The starting design was a 75-residue minibinder of three helices, modelled against an aldehyde-activating protein from Gammaproteobacteria. Its first helix lay along the target and supplied most of the interface, with the other helices touching on either side.

Target sequence: MSDSKINKASCVCGSVKIEVADINPKFTVCHCDSCRQWGGGPLFAVQCGTGVKFEGAESVKEYDSSAWASRGFCANCGTHLFYRLKKTGSYNMPVGLFPDLEGLEMSMQYFSDKRPGYYCFANQTAEMTEAEIFAYFADQL

Starting binder: SEAERTFDEENMLFALFQLLEELIRAPELSPDIERRIEMALGYIEKILEKNPQLSQAREFFERVRRRYEEKRRRR

On the binder's first helix, Met12, Leu16 and Leu19 met a largely hydrophobic target surface that included Tyr110, Phe111, Phe134 and Phe137, while binder Glu21 and Glu22 made hydrogen bonds. The second helix also leaned on target Phe134 and Phe137, and the third reached the target loops carrying Trp68 and Lys87.

All structures here were predicted, and every verdict on binding was computed from them rather than measured. Each mutant was made from, and compared with, the best binder so far, called the reference.

The first mutant combined Arg5 to Ile with Glu21 to Leu. Arg5 only grazed the target, whereas Glu21 hydrogen-bonded to target Ser65 and Tyr83 and formed a salt bridge with Arg71. The result was a large predicted loss, with no reliable placement of the binder. Leucine cannot make those polar contacts, which makes it the likelier cause.

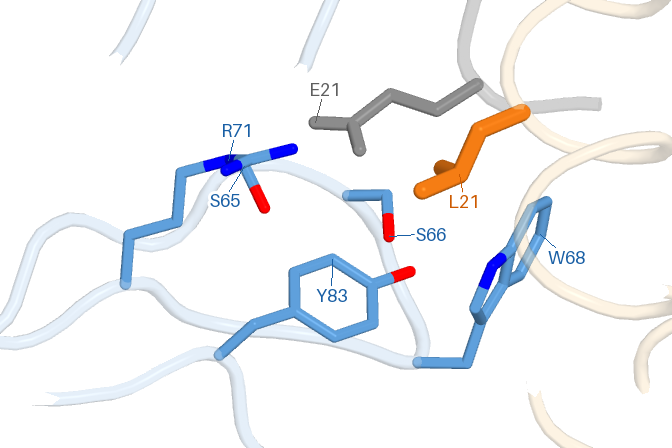
Glu21 to Leu near target Ser65, Arg71 and Tyr83, with the old side chain gray, the new one orange and target residues blue. Each close-up shows one of several predicted models, with close polar atoms joined by dashes; a bond that most other predictions lack is treated as absent in the text.

Leu16 to Glu came with Glu22 to Leu. Leu16 had rested against target Ile133, Phe134 and Phe137, and Glu22 had bonded to the backbone of target Asp33. The modelled interface deteriorated sharply, and no convincing pose emerged. Burying a charge among hydrophobic residues and removing a hydrogen bond could both have contributed.

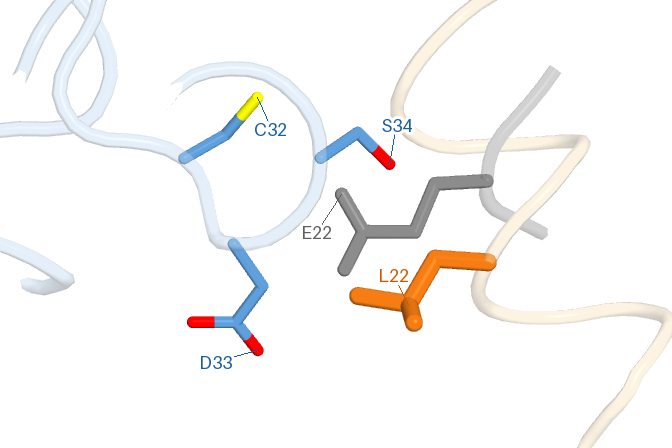
Glu22 to Leu beside target Cys32, Asp33 and Ser34.

Next, Glu21 to Trp was paired with Tyr43 to Leu. Glu21 held its polar network, while Tyr43, on the second helix, lay against target Phe134 and Phe137 and bonded to the former's backbone. This mutant was predicted to bind far more weakly. Its position was uncertain, but neither replacement seemed able to reproduce the original hydrogen bonds.

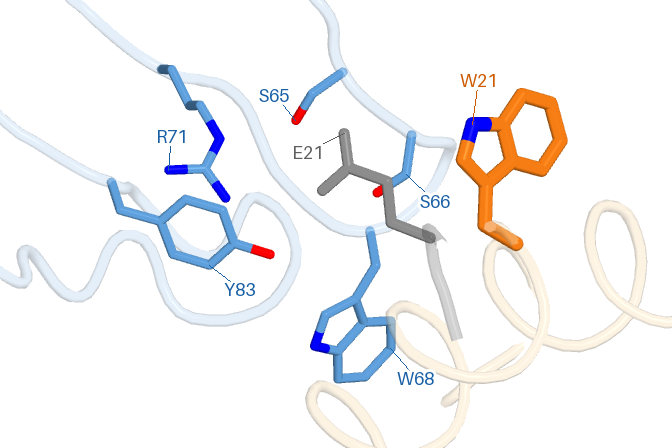
Glu21 to Trp among target Ser65, Trp68, Arg71 and Tyr83.

Phe14 to Ser, tried alone, changed a first-helix residue nestled against target Tyr83, Leu85 and Ser90 through Asn92. A predicted loss followed, without a dependable pose. Serine was probably too small and polar to cover those strands.

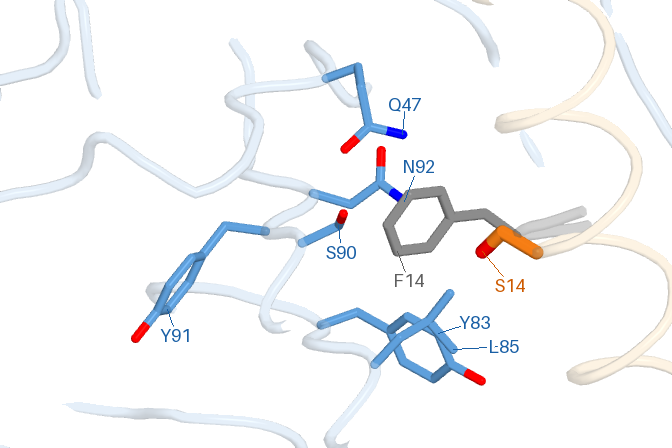
Phe14 to Ser facing target Tyr83, Leu85 and Asn92.

Glu10 to Ser altered a residue that just brushed target Gln47, and Glu22 to Leu again replaced the partner of target Asp33. The modelled interface deteriorated, leaving the binder's placement unclear. The drop was smaller than when Leu22 came with Glu16, hinting that Glu16 had carried its own cost.

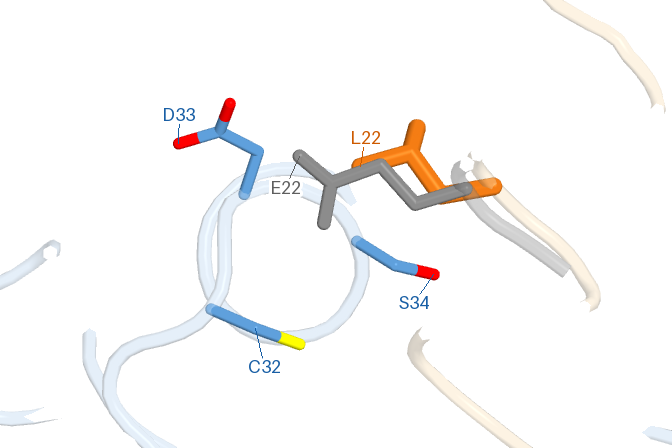
Glu22 to Leu next to target Asp33 and Ser34.

Ala57 to Tyr enlarged a third-helix residue that scarcely reached target Lys87 and Thr88. It brought a large predicted gain and became the reference. The tyrosine lay against target Leu85 and Ser90 and hydrogen-bonded to the serine, apparently filling space that alanine had left empty.

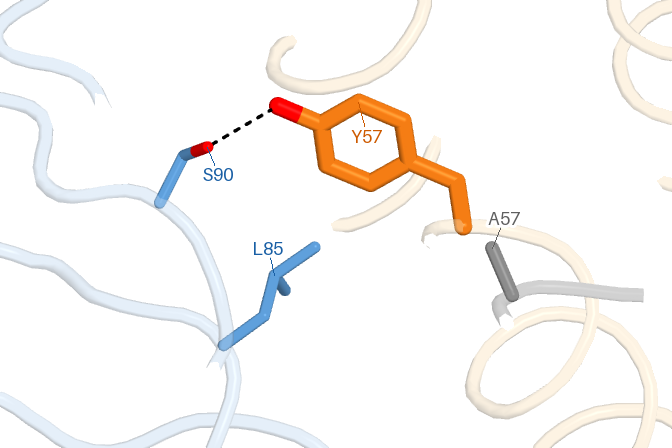
Ala57 to Tyr by target Leu85 and Ser90, with the old binder laid onto the new pose.

Phe7 to Tyr and Asn11 to Phe changed first-helix residues that both bonded to target Gln47, with Phe7 also touching Asn24 and Asn11 touching Thr28 on the target. Predicted binding fell steeply, and no trustworthy pose remained. A bulky ring at position 11 may have crowded the site while removing a hydrogen bond.

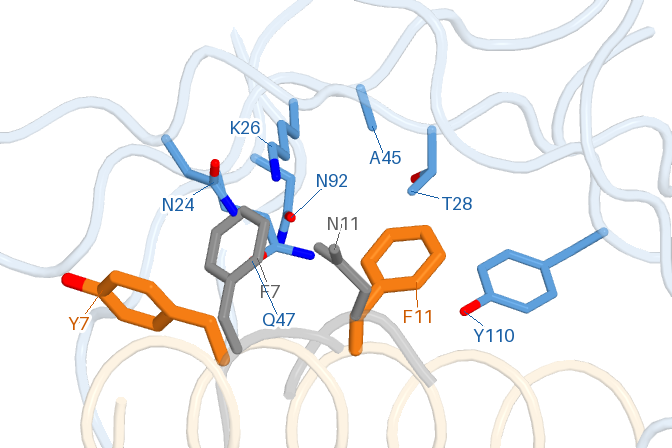
Asn11 to Phe and Phe7 to Tyr around target Asn24, Thr28 and Gln47.

Leu19 to Phe was tried with Glu59 to Asp. Leu19 sat among target Phe111, Glu130 and Phe134, and Glu59, on the third helix, skimmed target Lys87. The predicted loss was large. Asp59 gained a salt bridge to that lysine, but Phe19 no longer met target Phe134, suggesting that the ring fitted poorly.

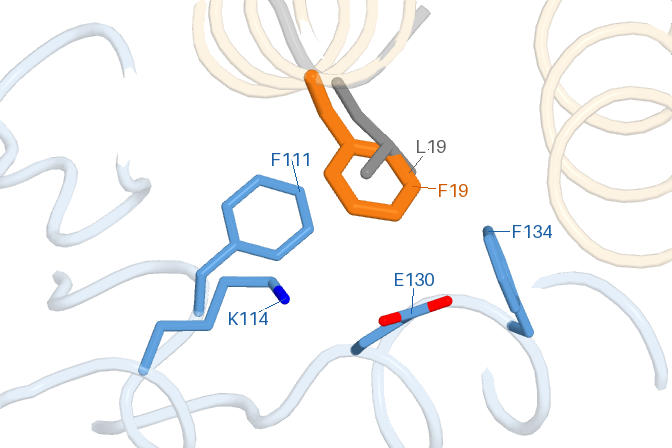
Leu19 to Phe among target Phe111, Glu130 and Phe134.

Phe7 to Gln and Ile24 to Val affected opposite ends of the first helix, where Phe7 met target Asn24 and Gln47 and Ile24 met target Trp68. The modelled interface deteriorated badly. Valine kept its contact while glutamine hardly reached its neighbours, so losing the ring was the more plausible cause.

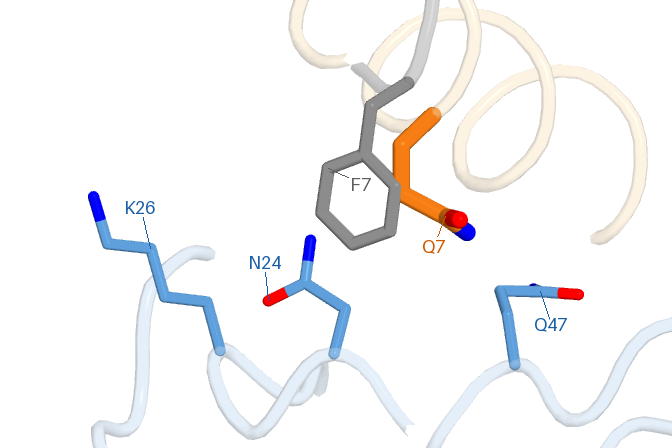
Phe7 to Gln near target Asn24, Lys26 and Gln47.

Asp8 to Phe arrived with Arg67 to Ala. Asp8 had little contact with target Tyr110, and Arg67, on the third helix, leaned on target Trp68. The modelled interface improved, and both mutations were carried forward. Phe8 reached target Met108, Met128 and Tyr136, a hydrophobic patch that plausibly outweighed the contact Ala67 mostly gave up.

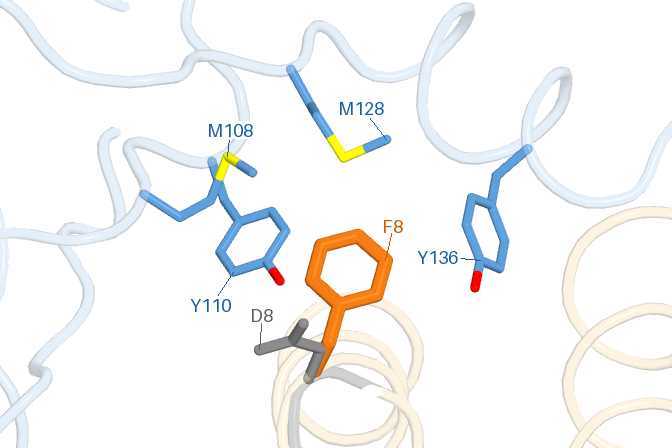
Asp8 to Phe beside target Met108, Met128 and Tyr136.

Glu22 to Phe was combined with Tyr57 to His. Glu22 by now bonded to target Asp33 and Ser34 and paired with Lys114, while Tyr57 held target Leu85 and Ser90. Much weaker binding was predicted. Phe22 kept a backbone bond to target Ser34 but lost the salt bridge, and His57 touched target Thr88 instead of Ser90. Either change could have mattered.

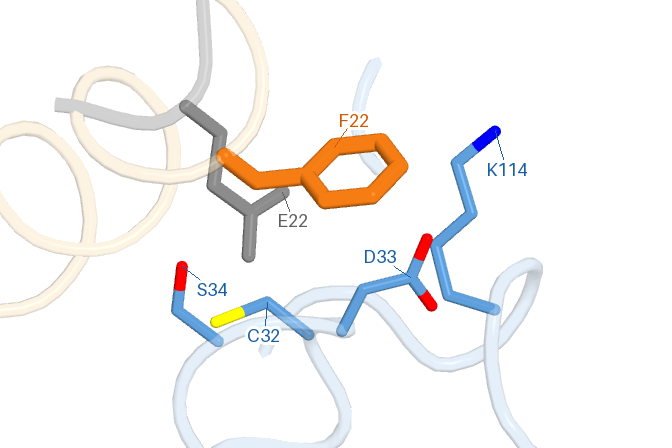
Glu22 to Phe near target Asp33, Ser34 and Lys114.

Phe8 to Glu replaced the ring on the target's methionine patch, and Met12 to Phe changed a residue amid target Tyr110, Ile133, Tyr136 and Phe137. Predicted binding was essentially unchanged, so the reference stayed. Glu8 made little contact, but Phe12 added target Met128, perhaps compensating.

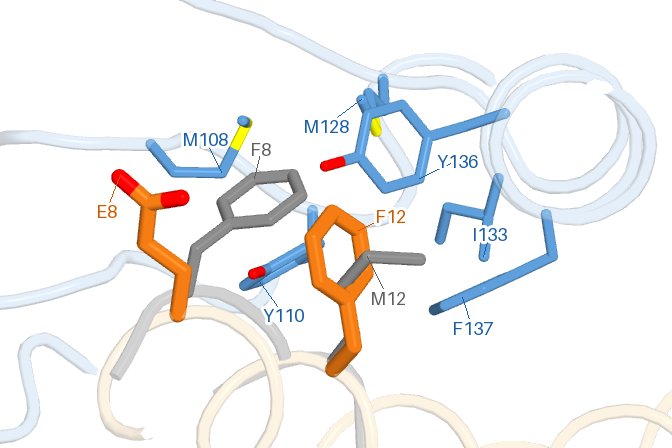
Met12 to Phe and Phe8 to Glu by target Tyr110, Met128 and Tyr136.

In Ala40 to Ser with Gln56 to Met, the alanine had touched target Phe134 and the glutamine had grazed target Thr50, Thr88 and Ser90. The modelled interface held level, and neither mutation was kept. Ser40 loosened its contact while Met56 settled on target Thr50, both apparently minor changes.

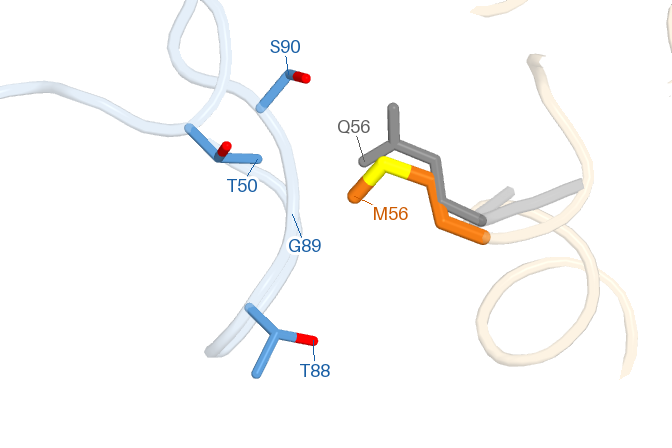
Gln56 to Met near target Thr50, Thr88 and Ser90.

Glu9 to Asp and Leu19 to Val shortened two first-helix side chains. Glu9 had bonded to target Tyr136, and Leu19 had spanned target Phe111, Glu130 and Phe134. A heavy predicted loss resulted. Asp9 lost the bond and Val19 reached only target Phe111. Together with the earlier phenylalanine, this suggested that position 19 was sensitive to shape.

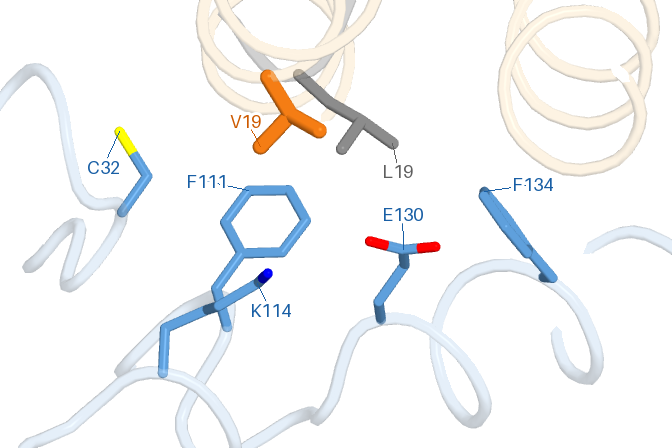
Leu19 to Val facing target Phe111, Glu130 and Phe134.

Glu22 to Leu returned alongside Ala40 to Phe, changing the partner of target Asp33, Ser34 and Lys114 and a neighbour of target Phe134. The mutant was predicted to bind much more weakly. Leu22 made no polar contacts, and Phe40, now against target Glu130 and Phe134, may have displaced binder Leu19 from the latter.

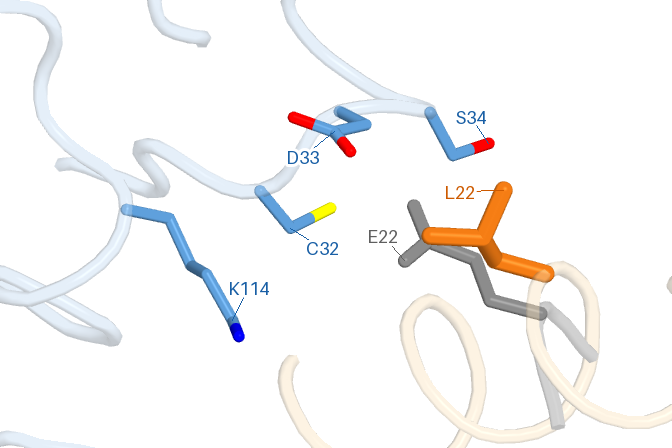
Glu22 to Leu beside target Asp33, Ser34 and Lys114.

Glu9 to Leu was joined by Phe60 to Thr. Glu9 bonded to target Tyr136, and Phe60, on the third helix, touched target Trp68, Leu85, Lys86 and Gly89. This pair was predicted to bind more tightly and became the reference. Leu9 found target Phe137, a reasonable hydrophobic match, while Thr60 kept only target Trp68. Binder Tyr43 and Tyr57 lost their hydrogen bonds as Arg5 and Phe7 gained others, so the contacts did not clearly explain the gain.

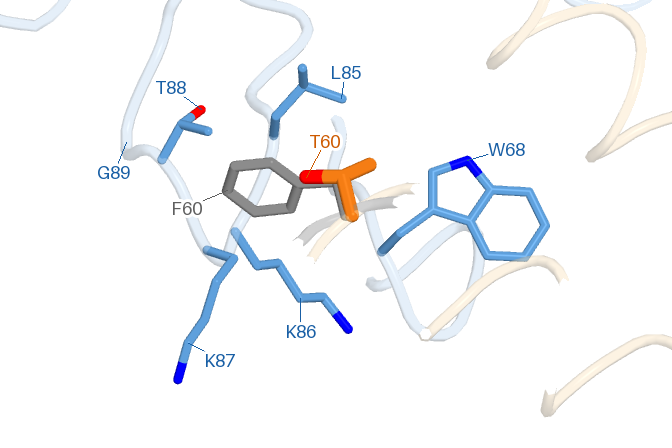
Phe60 to Thr near target Trp68, Leu85 and Lys86.

Arg5 to Leu and Val64 to Ala changed a hydrogen-bond partner of target Gln140 and a third-helix neighbour of target Trp68. The prediction hardly moved, and the reference stood. Leu5 had no lasting contact and Ala64 still met the tryptophan, suggesting that neither original side chain was essential.

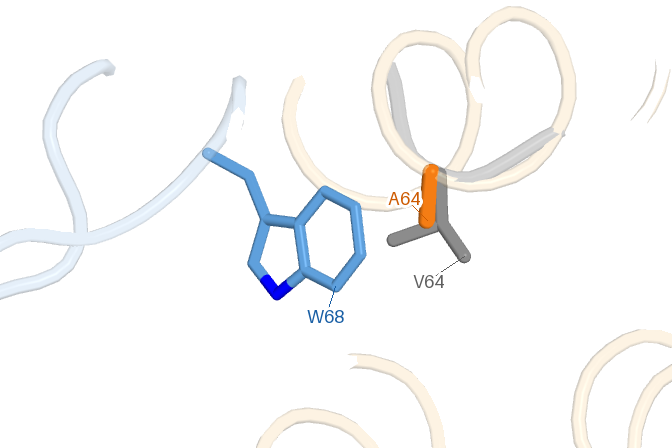
Val64 to Ala beside target Trp68.

Asn11 to Pro accompanied another try of Met12 to Phe. Asn11 bonded to target Gln47, and Met12 lay in the hydrophobic patch around target Tyr110. The modelled interface deteriorated severely. Both new residues kept the old neighbours, but the hydrogen bond vanished and binder Phe7 also let go of target Gln47. Helix-distorting proline was the likelier culprit, since Phe12 had appeared in a neutral mutant.

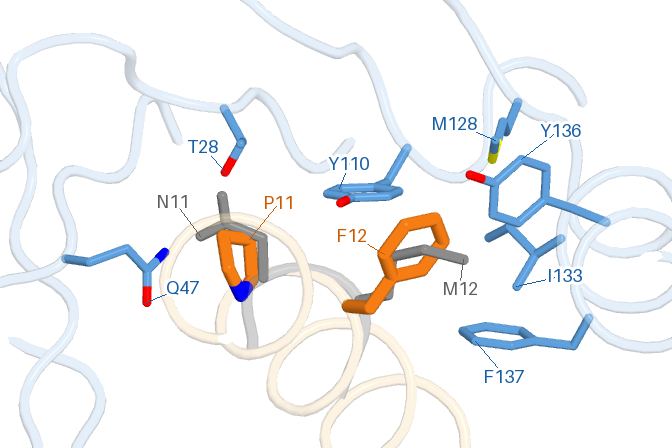
Met12 to Phe and Asn11 to Pro near target Thr28, Gln47 and Tyr110.

Phe61 to Val and Arg63 to Asp both lay on the third helix. Phe61 had no consistent target contact, while Arg63 bonded to the backbone of target Ala67, touched Trp68 and sat near the positively charged Lys87. A predicted gain made this the reference. Asp63 formed a salt bridge with target Lys87, so turning repulsion into attraction probably helped, though Val61 was never tested separately.

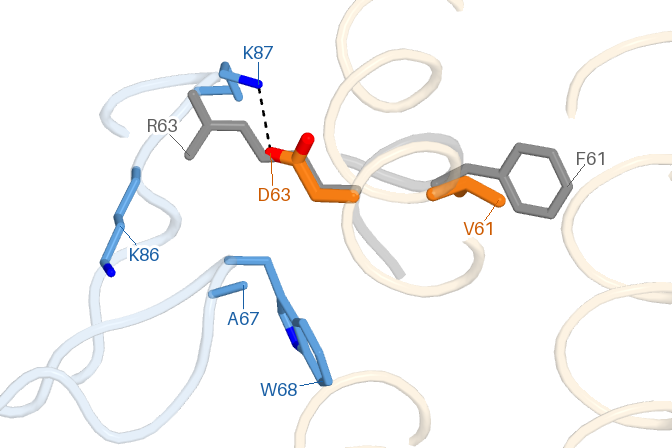
Arg63 to Asp and Phe61 to Val near target Ala67, Trp68 and Lys87.

That mutant was the best overall, predicted to bind far more tightly than the start and modelled with a confident interface. It carried Asp8 to Phe, Glu9 to Leu, Ala57 to Tyr, Phe60 to Thr, Phe61 to Val, Arg63 to Asp and Arg67 to Ala.

Final binder: SEAERTFFLENMLFALFQLLEELIRAPELSPDIERRIEMALGYIEKILEKNPQLSQYRETVEDVRRAYEEKRRRR

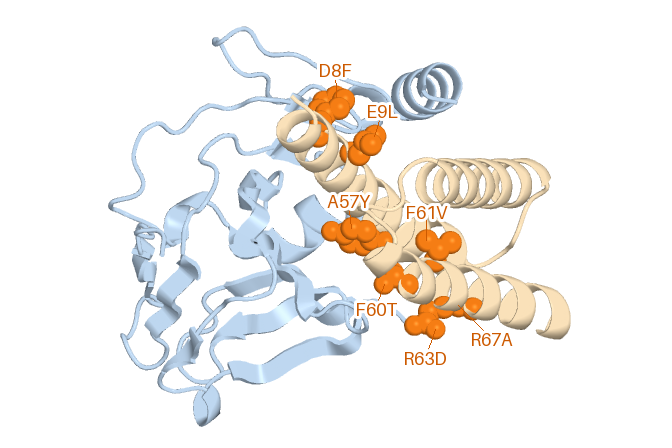
The final complex, with the target pale blue, the binder pale orange and side chains that differ from the start as orange spheres.

Against this target, the predictions favored a first helix combining well-fitted hydrophobic residues with a few polar anchors. On the binder, that meant aromatic rings at 7 and 14, leucines at 16 and 19, and hydrophobic side chains around 8, 9 and 12 to meet target Tyr136 and Phe137. The anchors were Asn11 for target Gln47, Glu21 for target Ser65 and Tyr83, and Glu22 for target Lys114 and the backbone of Asp33 and Ser34.

On the other helices, the favored design kept Tyr43 against target Phe134 and Phe137, placed an acid at 63 opposite target Lys87, and used tyrosine at 57 to cover target Leu85. That tyrosine was the only predicted gain traced to a single mutation. The predictions disfavored a small polar residue at 14 and, on the less certain evidence of paired mutations, hydrophobic replacements for the anchors, a charge at 16, a resized side chain at 19 and proline at 11.